User: How can a small helical binder grip a site made largely of loops, where prolines, methionines and aromatic rings lie among scattered charges? The target is a glutathione S-transferase from Caenogastropoda, and the binder has 69 residues.

Target: MAAGTLPKMKLWYCPMLRSTRCIWLVKELGIEEAVEYKYVPIGPPPPASEREEYRKVVHPHGTVPALEVEGRPPVLESAAICMYLADLCGRLAPEPKDRAEYYNWILYCSSRLDEAMTALALQWMFTPKDQQKQEVITKYLSVANICLDNAERALEDRQFILGPELTAADCVLGYNVVWASVPHMNGGQLLKGRPNLTAYLGRIQARPALKEALAIEKL

Starting binder: MSDEEKLERYEEQLDVFLRRIQEYVNVEVIPESIDPEKAERFWLAFVRFLFHPEEAEEEVIEAFNEVFG

Advisor: It has to cover nonpolar surface while leaving polar groups with partners or water. All structures and effects on binding here are computed from a model's assessment of the interface, and none is measured. Each round changes the best binder so far, called the reference.

User: What does E11R+W43V do?

Advisor: Binder E11 forms a salt bridge with target K129, while W43 lies against target C14, M16, G43, P44 and F126 and hydrogen-bonds to the P15 backbone. The modelled interface deteriorates sharply, leaving no reliable pose. Valine is probably too small to replace the ring, though the charge reversal may contribute.

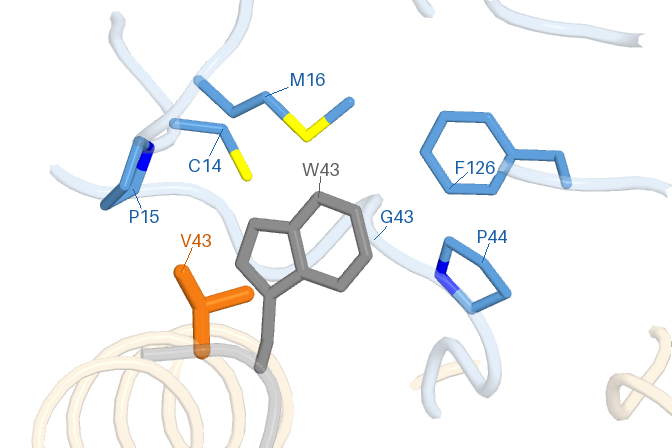
W43V laid onto the earlier pose, with the old side chain gray, the new one orange and target residues, including C14, M16 and F126, blue. The close-ups each come from a single predicted structure, whose polar contacts are dashed; the description keeps to bonds found in a majority of the models.

User: And P36N?

Advisor: Binder P36 rests on target P47. The change is computed to be neutral, so the reference stays. Asparagine keeps that contact, suggesting it does not require proline.

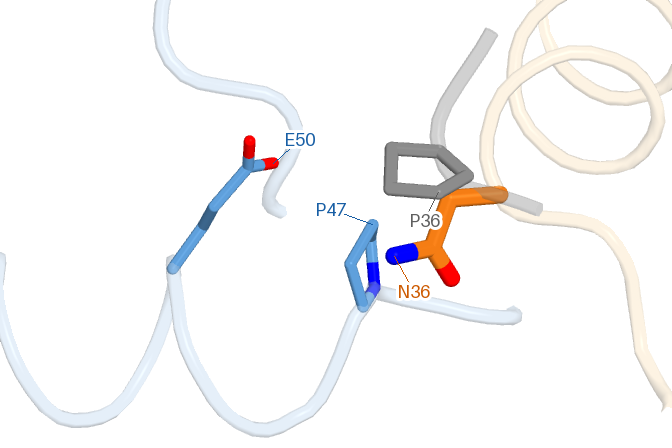
P36N beside target P47 and E50.

User: What about F49K+F51I?

Advisor: These phenylalanines touch target H184 and W179, respectively. The pair is computed to be strongly unfavorable, and the binder cannot be placed confidently. Lost aromatic packing is a plausible cause, but neither change is isolated.

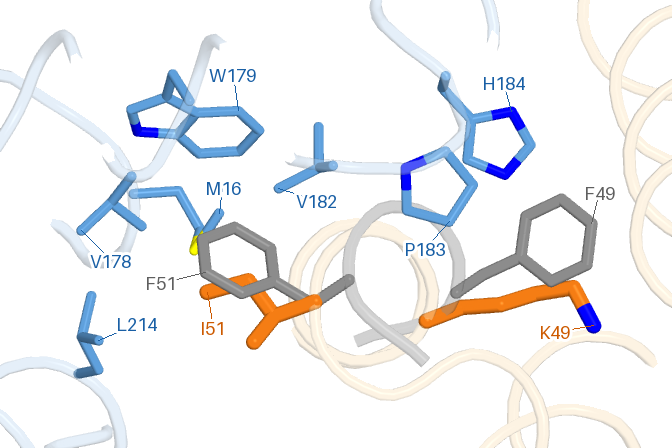
F49K+F51I near target W179 and H184.

User: How does L18N+E40V+F68L fare?

Advisor: Binder L18 lies along target M125 through P128, E40 meets target Y39, and F68 meets target P45. The modelled interface holds about level, and the changes are not kept. N18 still touches target F126 and P128 and hydrogen-bonds to the M125 backbone, perhaps offsetting lost nonpolar contact. V40 and L68 retain their partners.

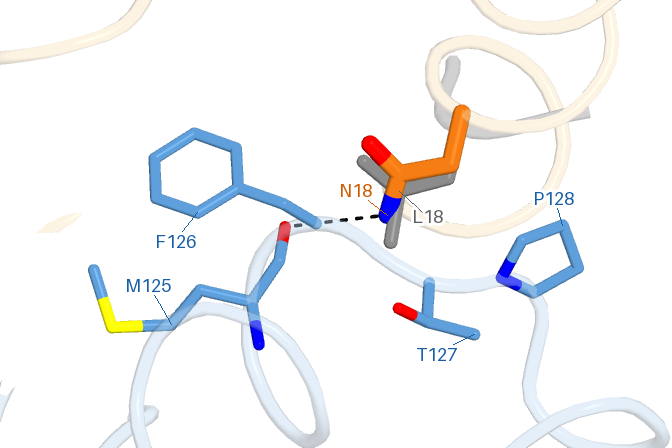
L18N alongside target M125, F126, T127 and P128.

User: Does Y10D matter?

Advisor: Binder Y10 only grazes target H184. The computed effect is neutral, leaving the reference in place. Aspartate is just as peripheral, and a new salt bridge from binder E40 to target K218 brings no evident benefit.

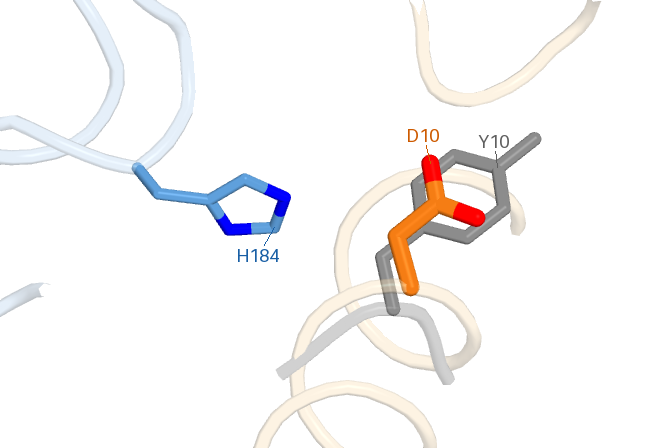
Y10D near target H184.

User: What happens with L44D+P53H?

Advisor: Binder L44 sits on target P15, and P53 on target H184. The modelled interface deteriorates, with no dependable pose. Putting a carboxylate against proline may cost hydration without supplying a partner, although the histidine could also be responsible.

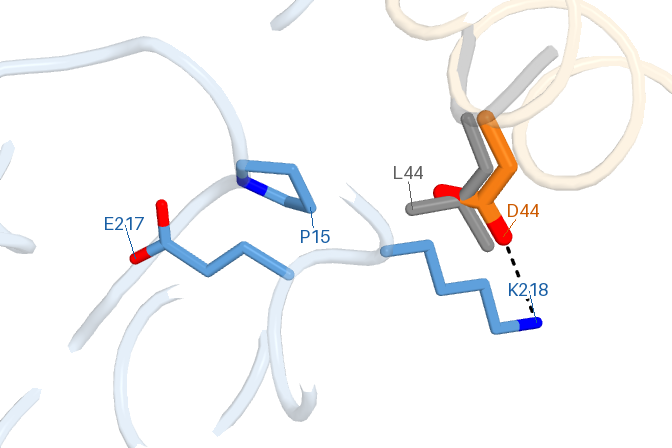
L44D with target P15, E217 and K218.

User: And I30V+E40Y?

Advisor: Binder I30, in a loop, touches target P46 and P47, while E40 touches target Y39. Together the changes are computed to be neutral and are set aside. V30 meets target P46 and A48, and Y40 keeps its neighbor while adding packing and a backbone hydrogen bond at target K218. Extra contacts evidently need not improve a prediction.

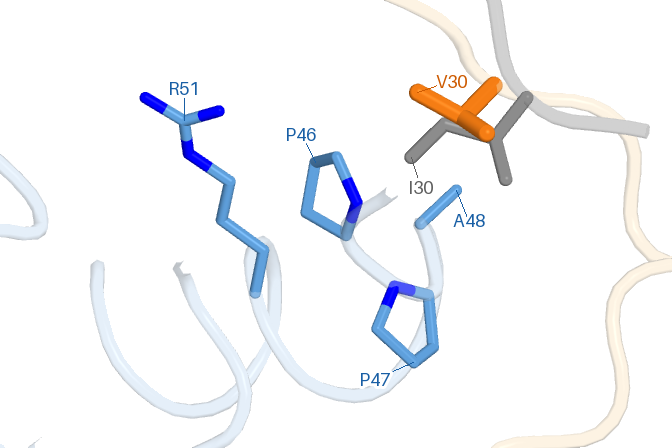
I30V beside target P46, P47 and A48.

User: What does F49S do alone?

Advisor: It removes the ring lying against target H184. This is computed to be unfavorable, and the binder's placement becomes uncertain. As a single change, it shows that position 49 matters to the prediction, probably because serine is too short to cover the histidine.

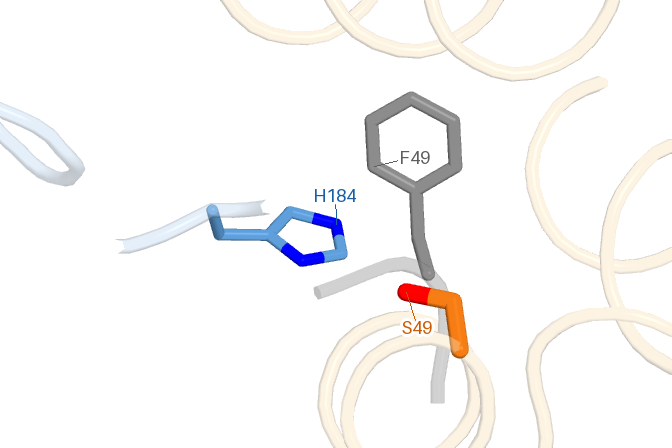
F49S next to target H184.

User: How about D15Y+L18Y+Q22W?

Advisor: All three sit on the binder's first helix and touch target P128. D15 also hydrogen-bonds to the target's K129 backbone, and L18 reaches target M125 through T127. The modelled interface deteriorates, and no trustworthy pose emerges. Three large rings may crowd this stretch, or the hydrogen bond may be missed.

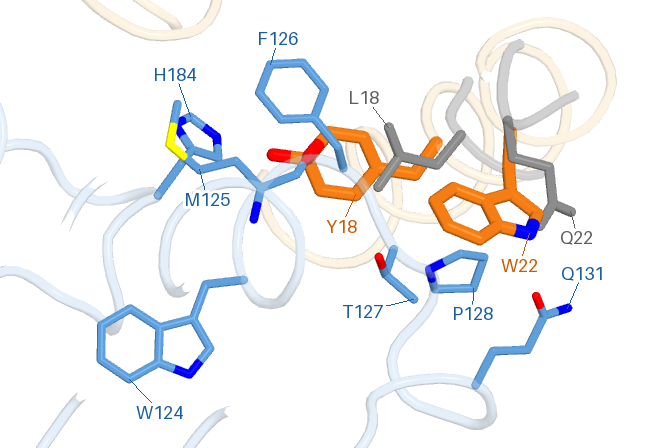
L18Y+Q22W near target F126, P128 and Q131.

User: And P36F+F49H?

Advisor: Binder P36 contacts target P47, and F49 contacts target H184. The combination is computed to be unfavorable, without a reliable pose to interpret. Position 36 tolerates asparagine, so phenylalanine might be too bulky, but this round cannot separate the two changes.

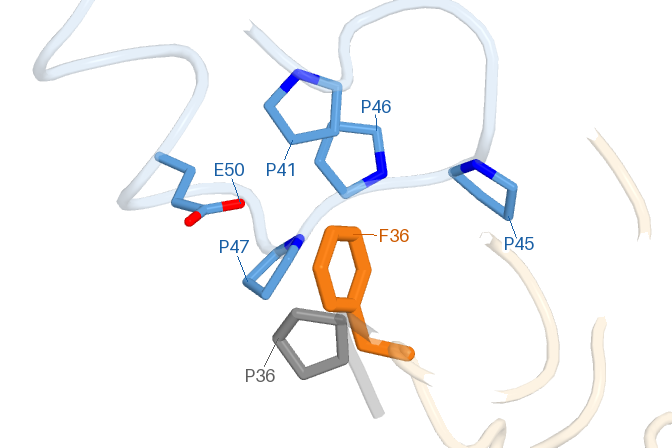
P36F near target P45, P46 and P47.

User: What comes of A39Y?

Advisor: Binder A39, on the second helix, only brushes target P45 and P47. The modelled interface improves, and this variant becomes the reference. The new tyrosine settles against target P45, while binder P36 leaves target P47. Aromatic faces suit proline rings, so tyrosine probably fills space that alanine leaves open.

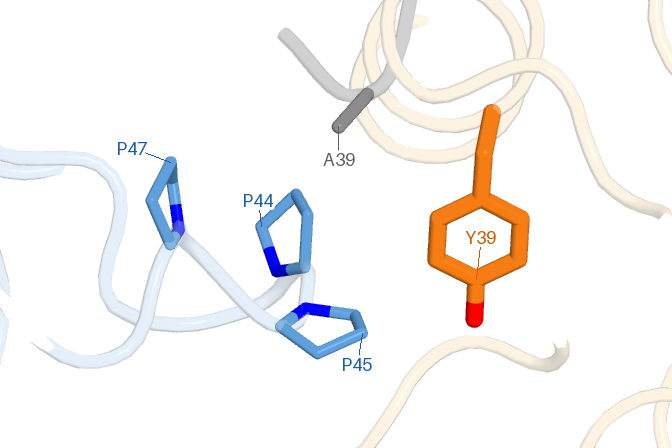
A39Y with target P44, P45 and P47.

User: What about E28G+V47E?

Advisor: In this reference, binder E28 makes a salt bridge and a backbone hydrogen bond with target R51, and V47 touches target M16. The modelled interface is essentially unchanged, so neither is kept. G28 only skims the target, while E47 lies against target P15 and M16. The salt bridge seems dispensable, unless the changes offset each other.

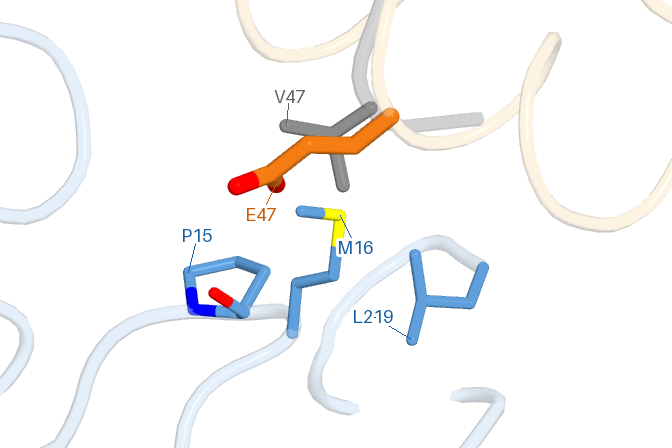
V47E beside target P15, M16 and L219.

User: How does L44M+F49H compare?

Advisor: Binder L44 meets target P15, and F49 meets target H184. This pair is computed to be neutral, and the reference stands. Methionine preserves the P15 contact, and histidine both touches and hydrogen-bonds to H184. A ring may be what position 49 needs, which casts suspicion on P36F in the earlier pair, though the background differs.

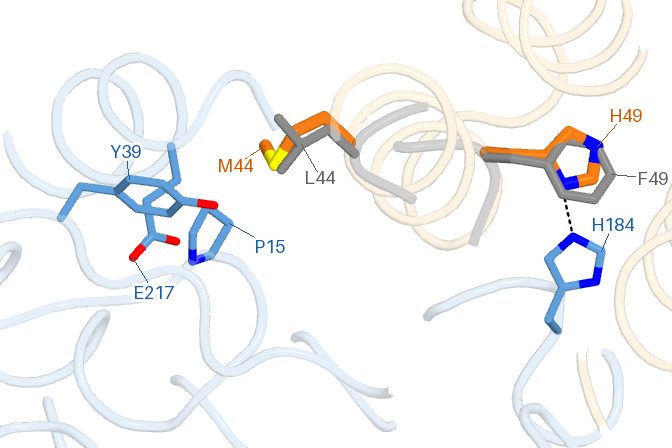
L44M+F49H with target P15 and H184.

User: And V29D+V47M?

Advisor: Binder V29, in the loop, grazes target P45, and V47 rests on target M16. The pair is computed to be favorable and is carried forward. M47 reaches target F126, while D29 only skirts target P47 through S49. Binder E40 gains a salt bridge to target K218 as E11 loses its own to target K129. Flexible methionine against an aromatic ring could explain the gain, but neither change can be credited alone.

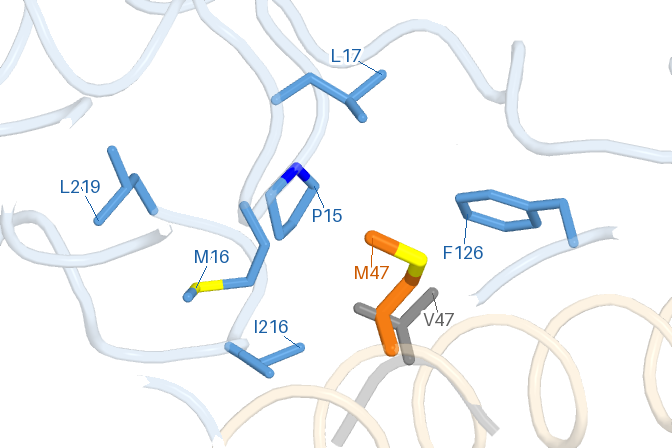
V47M among target M16, L17 and F126.

User: What does V27D+W43F+L50A do?

Advisor: Binder V27 has no consistent target contact. W43 now touches target C14, G43 and P44, and L50 touches target M125, F126 and H184, each also making a hydrogen bond involving backbone. The modelled interface improves, giving a new reference. F43 meets target C14, P41, I42, P45 and P47, A50 keeps only target F126, and D27 remains unengaged. The smaller side chains may let the helix settle differently against the proline-rich loop, though their separate effects are unknown.

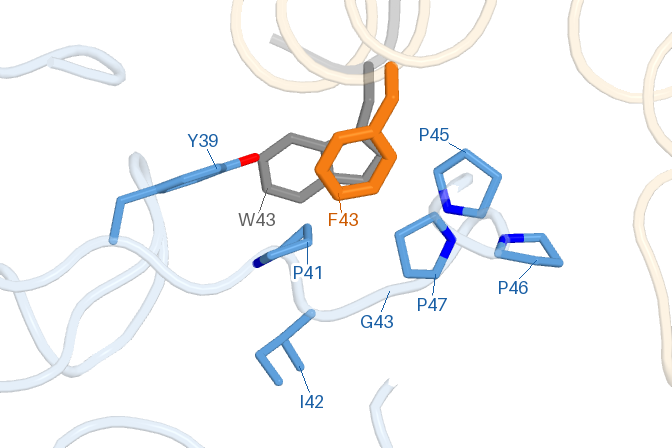
W43F with target P41, I42, P45 and P47.

User: And L14R+L18E+V25A?

Advisor: Binder L14 covers target M125 and H184, L18 covers target F126 through P128, and V25 touches target P46. The modelled interface deteriorates greatly, and the pose shifts. R14 hydrogen-bonds to the target backbone at W124 and T127, E18 still meets target F126 and P128, and A25 loses steady contact. Burying charges on this nonpolar patch probably costs more than the hydrogen bonds return, and shortening V25 may add to the loss.

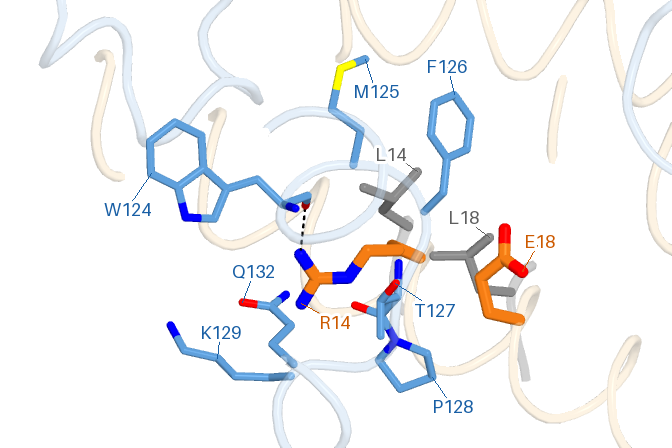
L14R+L18E near target W124, M125, F126 and P128.

User: Which design comes out best overall?

Advisor: The one carrying V27D+V29D+A39Y+W43F+V47M+L50A. Its interface is confidently predicted and computed to be far more favorable than the starting one.

Final binder: MSDEEKLERYEEQLDVFLRRIQEYVNDEDIPESIDPEKYERFFLAFMRFAFHPEEAEEEVIEAFNEVFG

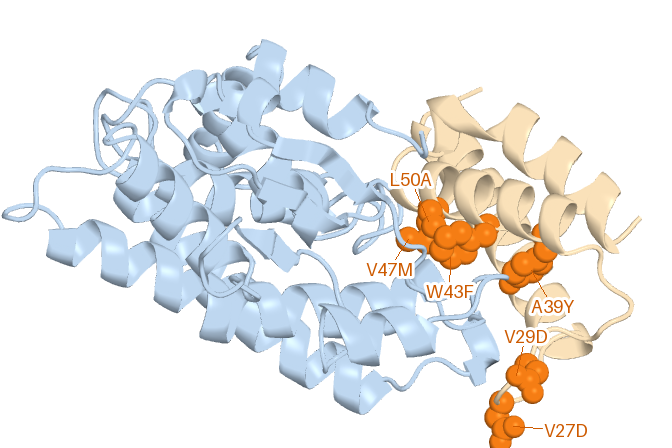
The whole final complex, with the target pale blue, the binder pale orange and side chains that differ from the start as orange spheres.

User: So what does this target want from a binder?

Advisor: The predictions favor aromatic rings at binder positions 39 and 43, facing the target's proline-rich loop from P41 to A48. Tyrosine at 39 is the only gain traced to a single change. They also favor nonpolar cover for target M125 and F126, supplied by binder L14, L18, F46, M47 and A50, with F51 reaching target W179. Leucine or methionine suits position 44, and a ring seems preferable at 49, although F49 makes no steady target contact in the final model.

Polar binder residues line the edges: D15 hydrogen-bonds to the target's K129 backbone, R19 pairs with target D130, and R48 with target E217. Binder positions 10 and 40 appear tolerant.

The predictions disfavor serine at 49. With less certainty, because these changes come in groups, they also disfavor losing the ring at 43 or 51, placing aspartate at 44, crowding the first helix with aromatics, and charging positions 14 and 18 together.